Side-chain swaps in a minibinder against a clostridial nucleotidyltransferase substrate-binding-like protein

The starting design was a 94-residue minibinder that laid its second and third helices against a largely helical target, a nucleotidyltransferase substrate-binding-like protein from Clostridia.

Target sequence: MVYYRYKKERLNDKFNSAYDFLIKIREAVKLYCDMPNDVIARGMTGYFSDFTEYIIDICETYLVINDRYNTRLSGVDLVKSASKFGLMDEFLCDFMVKCIVLRNRFTHDYYKRDIAEKDIIEFCHSKMLYLDIFLETSNEFIKLKYKFNKA

Starting binder: NKIKLVLEFLRKALKVLYNSDDKDSDNFQALRVLVKQYLRYAKEREEKGDDSEETIKRFIKMAEALKKLIKKYASPETNEKFKEVFKEFMKEIN

Predicted structure:
């Protein structure tokens, strides 16, 4: 059942949570611009890292709903597969993949963490609109393809 | 019929973004990506003959989201031009 049919409430919960993290990133950007400091920078990168998990989860959800899910796919490959099956165009897909790669460098390449953190801060400062667009387009597109009764 | 109004709106919105003096900025590039994605969705629905009330309500929500993002991220001049396109669309679709 869960693998062949997705509950509306579960989908809404994913998007609501993703929007909440986007708000937290945006608030951290405002605070950092007003008074740069390491605590705000770490909070921002933490929220960004959590948000990338929602990028992957949303793409996975889309594939499950469309019976295209493959359990062997990595996070990057899940995003690419969701794009291949129409969730987003290649331009937005490349951007979402860059977000995941950047998160992976921050969390896994410990001797390059300072560089990844700097890149995350710059991304949050200048590229936040692309995260907004991903959530907005994926939310509306999935709901076009998988019609739900009223919320 | 109403899906054609959605397509016309999205084409006009894209034109506003391409005709902006700020057209090469990161924000305008991103907003054009958004509109192109919505345009692709509307073309797909038109091809499938889906102009159901539910589908049109979704595109109205997309238009409202686009209005909010343009207000937040686009120049004041572009926002004013878009307000006119949006007002016309909402009058025609309702």

Binder helix 2 followed the target from K127 to L144 and reached its G86–D89 loop, while helix 3 lay beside the target's E136, E140 and K143. All structures and effects described here were computed, with a predicted interface score standing in for experiment.

The first variant combined R45M and A65K, at binder positions touching the target's L144 and E136, respectively. The modelled interface improved, and this became the running best. M45 stayed against L144, while K65 formed a salt bridge with E136. A nonpolar neighbour for leucine and a positive partner for glutamate were both plausible gains, although their shares could not be separated.

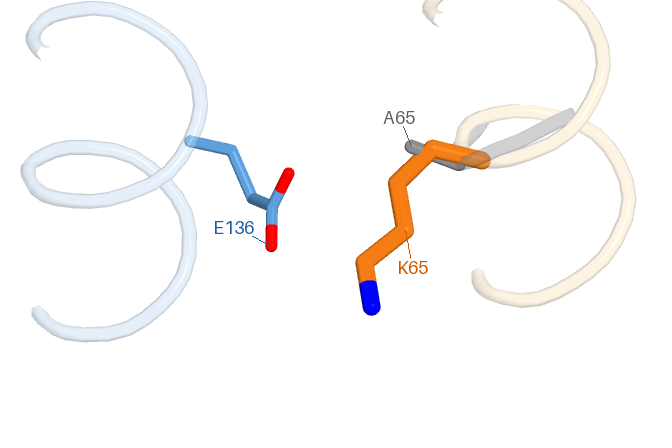
A65K beside the target's E136, with the old side chain gray, the new one orange and target residues blue. Throughout, dashed lines are the polar contacts of just the one model drawn; the text counts only contacts that most of the models share.

E44K and K65R came next. E44 had touched the target's F141 and paired with its K145; K65 had paired with its E136. The predicted effect was negative, and both swaps were dropped. R65 preserved its salt bridge, whereas K44 kept only the F141 contact, making charge reversal near K145 the likelier cost.

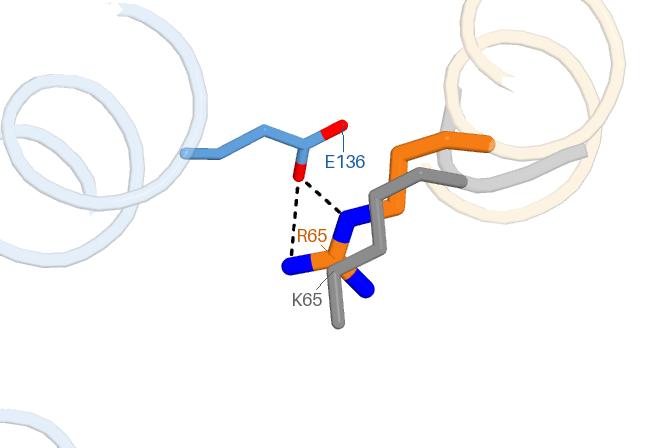
K65R with the target's E136.

V33I altered a contact with the target's F91. Its partner, Y41F, changed a tyrosine that rested against the target's T137, F141 and L144 and hydrogen-bonded to the L87 and T137 backbone. Predicted affinity increased, and both entered the running best. I33 shifted to the target's Y130, while F41 retained the ring contacts without the hydrogen bonds. The hydroxyl therefore seemed dispensable in this mostly hydrophobic patch.

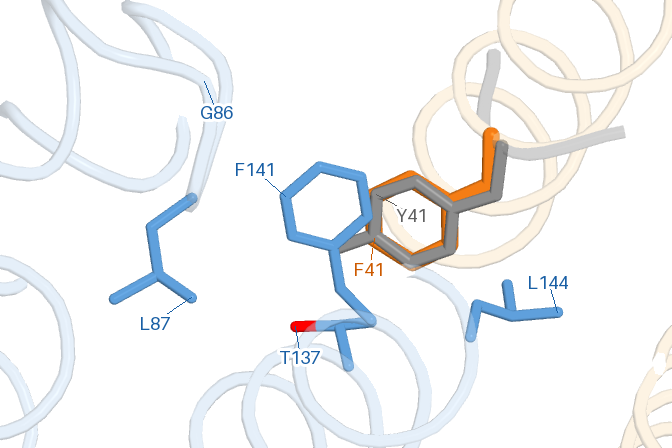
Y41F among target residues G86, L87, T137, F141 and L144.

In the variant carrying K48E and F59L, the old lysine had only grazed the target's K145, and the phenylalanine had leaned on its L144. The modelled interface deteriorated sharply, so neither was kept. Neither new residue maintained contact with the target, and the binder's M62 also lost L144. Leucine was probably too small to complete the hydrophobic cover there.

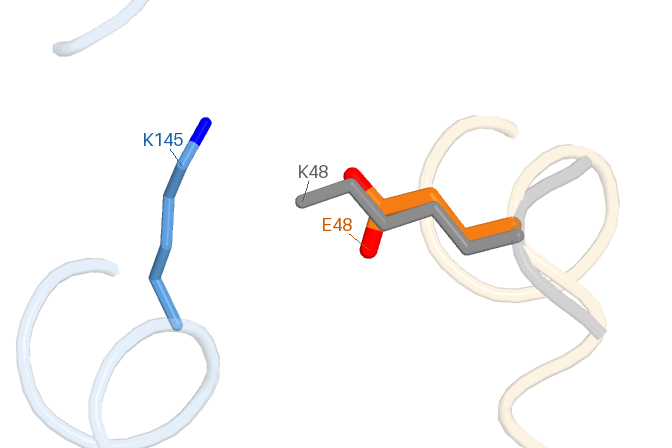
K48E near the target's K145.

Q37N shortened a glutamine that touched the target's M88, D89 and T137 and hydrogen-bonded to the D89 backbone. R58D, made alongside it, replaced an arginine that paired with the target's E140 and lay against K143 and L144. This variant was far inferior by the score and was discarded. N37 bonded to the D89 side chain but lost the backbone and M88, while D58 retained only L144. Shorter reach and an acid near E140 could each have contributed.

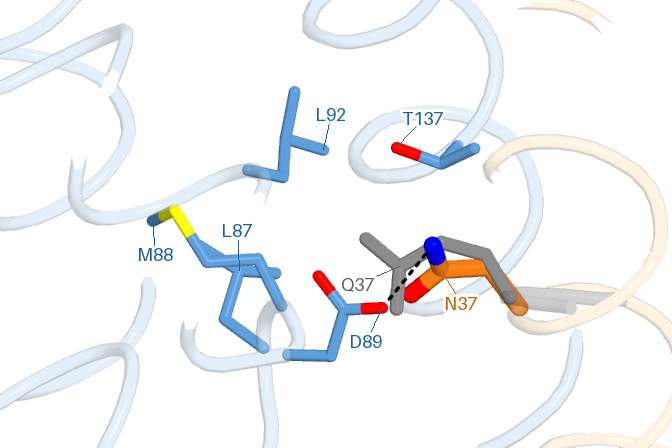
Q37N with target residues L87, M88, D89, L92 and T137.

L34M and Y38F changed residues resting on the target's I133 and T137, respectively. Predicted affinity stayed about level, and the running best stood. M34 kept I133 and also reached the target's E136, while F38 remained against T137. Both replacements apparently preserved enough nonpolar surface.

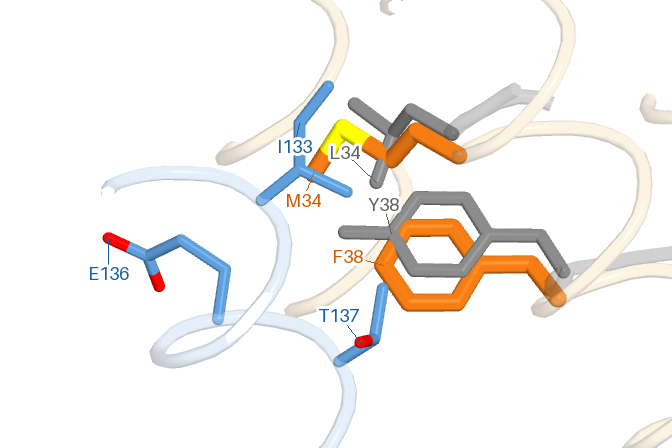
L34M and Y38F beside the target's I133, E136 and T137.

I33V restored the original valine in place of an isoleucine touching the target's Y130, while E54Y replaced a glutamate against its K147. The predicted effect was positive, and the pair was carried forward. V33 returned to the target's F91. Y54 lay against its K143 and K147 and hydrogen-bonded to the K143 backbone. An aromatic ring can suit the long hydrocarbon stems of lysines, which may explain the gain, though the reversion could also have mattered.

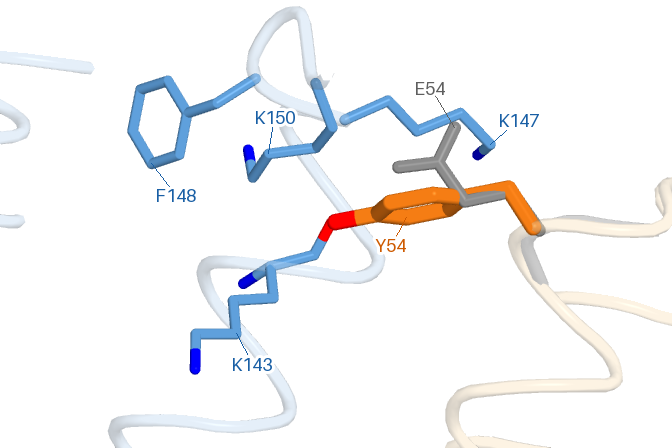
E54Y with target residues K143, K147, F148 and K150.

Y38F was then paired with F41K. At this stage Y38 hydrogen-bonded to the target's E136, and F41 covered its T137, F141 and L144. The modelled interface was neither better nor worse, so the swaps were left behind. F38 touched T137 and F141, while K41 kept F141 and L144 and bonded to the target's G86 backbone. Lysine's stem seemed to stand in for part of the ring.

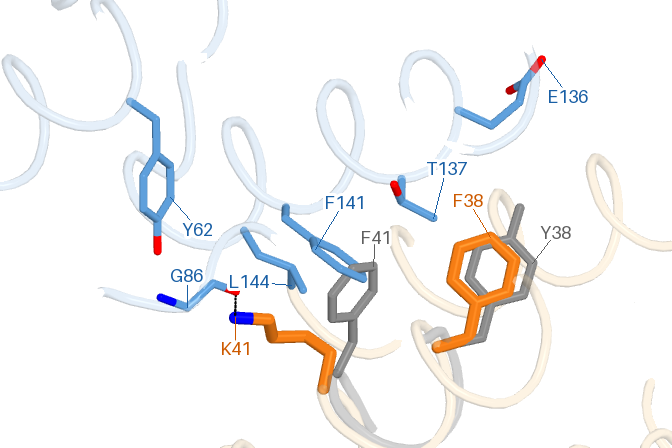
F41K and Y38F among target residues Y62, G86, E136, T137, F141 and L144.

Another variant made F41K, at the same T137, F141 and L144 patch, together with Y73N, where tyrosine touched the target's L129. The score hardly moved, and the running best remained. K41 again found the G86 backbone, and N73 still reached L129, suggesting that neither position strictly required a ring.

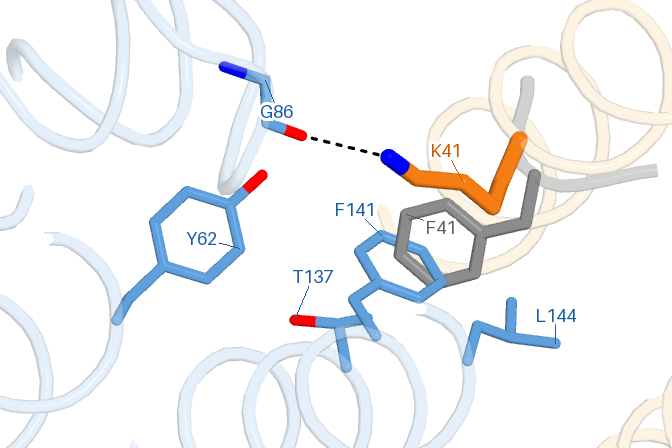
F41K with target residues Y62, G86, T137, F141 and L144.

R40N replaced an arginine that touched the target's M88 and bonded to its G86 backbone, while Y73E revisited the contact with its L129. Together they were expected to hurt and were not retained. E73 still met L129, but N40 had no lasting contact, and the binder's Q37 lost its bond to the D89 side chain. Asparagine probably fell short of the loop, although a cost from the new acid could not be excluded.

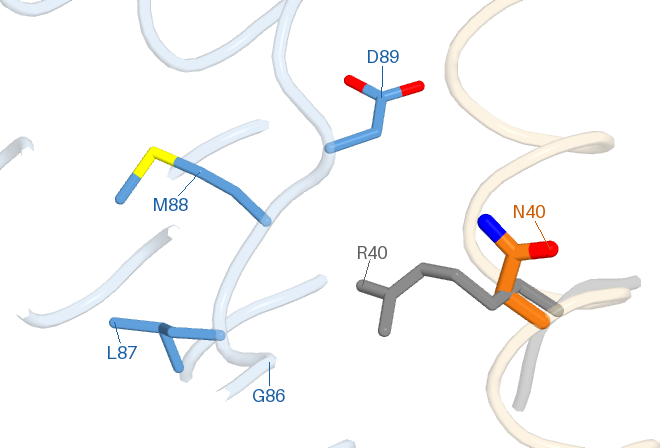
R40N beside the target's G86, L87, M88 and D89.

A30V and L34F enlarged an alanine against the target's L129 and Y130 and a leucine against its I133. Predicted affinity decreased steeply, and the variant was set aside. V30 added the target's I133 and F34 added its E136, yet the binder's Q37, E44 and Y54 each lost an interaction. Extra bulk at this close approach may have displaced the rest of the binder.

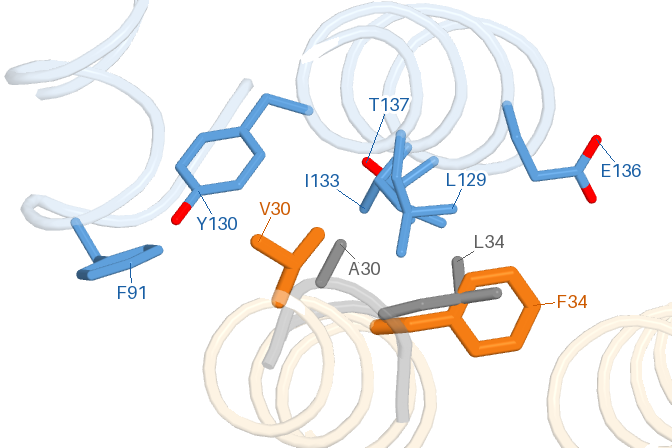
A30V and L34F among target residues F91, L129, Y130, I133, E136 and T137.

K65F and Y73A replaced residues touching the target's E136 and L129, respectively. The predicted effect was neutral, leaving the running best in place. F65 lay against E136, and A73 only brushed L129. K65 was no longer forming its salt bridge in the running best, which may be why its charge was expendable.

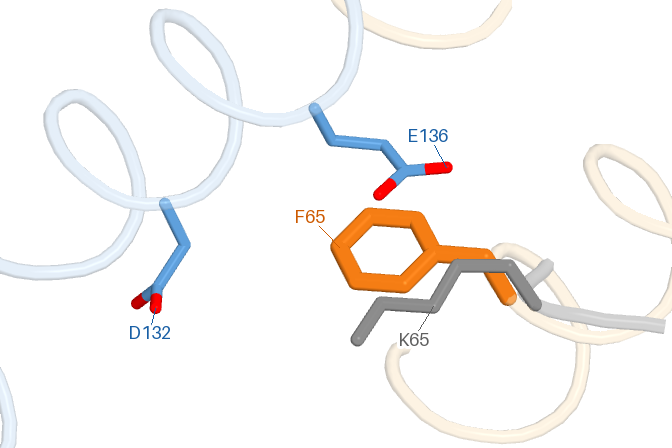
K65F beside the target's D132 and E136.

F41E and Y73R put charges where rings had met the target's T137, F141 and L144 patch and its L129. The pair proved inferior by the score and was dropped. E41 gained a salt bridge with the target's K145 but lost T137, and R73 left L129 to sit near the target's R26. Repulsion between the arginines, or a carboxylate on a hydrophobic patch, could have outweighed the new bridge.

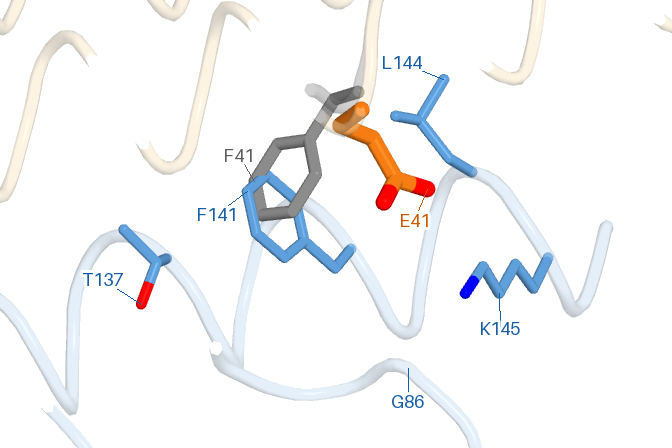
F41E with target residues G86, T137, F141, L144 and K145.

M45A trimmed a methionine touching the target's L144, and Y73N again replaced the tyrosine at its L129. Predicted affinity was essentially unchanged, and the running best held. A45 lost contact, while N73 kept L129. The methionine thus appeared dispensable, perhaps because the binder's F41, F59 and M62 also covered L144.

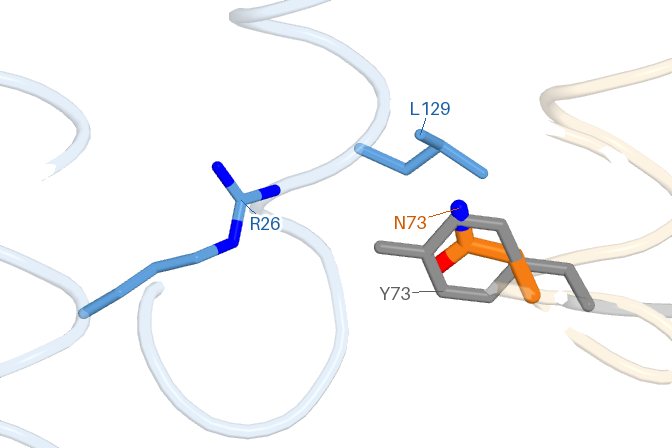
Y73N with the target's R26 and L129.

Q37Y changed the glutamine that touched the target's T137 and bonded to both the backbone and side chain of its D89. R58N accompanied it, replacing the arginine that paired with the target's E140 and touched L144. The modelled interface deteriorated greatly, and neither was adopted. Y37 kept those contacts and added the target's M88 and L92, whereas N58 retained only L144. The lost salt bridge was a likely cause, shared with the R58D variant, but both variants also altered position 37.

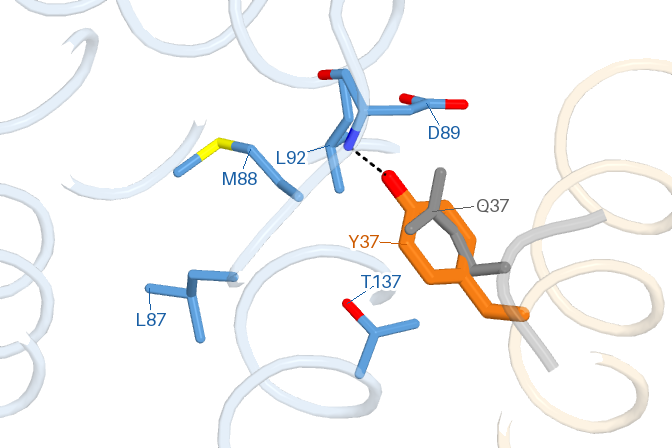
Q37Y with target residues L87, M88, D89, L92 and T137.

The best design overall carried Y41F, R45M, E54Y and A65K. It had a confidently predicted interface and was far superior to the start by the score.

Final binder: NKIKLVLEFLRKALKVLYNSDDKDSDNFQALRVLVKQYLRFAKEMEEKGDDSEYTIKRFIKMAEKLKKLIKKYASPETNEKFKEVFKEFMKEIN

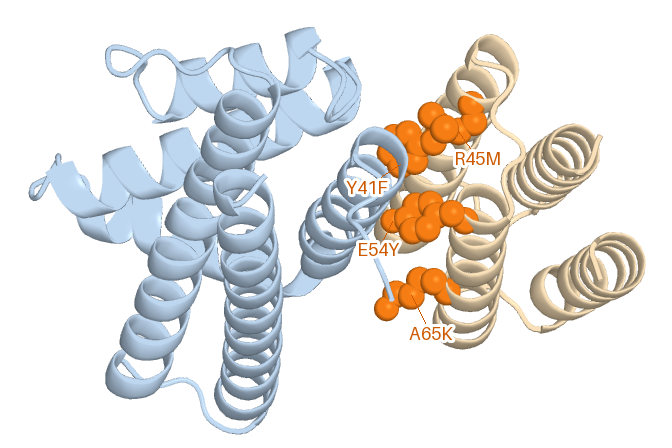
The final complex, with the target pale blue, the binder pale orange and side chains differing from the start as orange spheres.

For this target, the predictions favored hydrophobic cover over its F141 and L144, supplied by the binder's F41, F59 and M62. They favored compact A30 and an aliphatic residue at 34 against the target's L129, Y130 and I133. Long polar side chains suited the flanks: Q37 and R40 at the target's G86–D89 loop, R58 opposite its E140, and an acid at 44 near its K145. Tyrosine at 54 suited the target's K143 and K147. Binder positions 38, 45 and 65 accepted alternatives, as did 41 with lysine and 73 with small neutral residues.

Since the swaps came in pairs, these preferences remained inferences. The predictions argued against enlarging binder positions 30 and 34 together, shortening 40, 58 or 59, replacing Q37 and R58 together, and placing like charges near the target's R26, E140 or K145.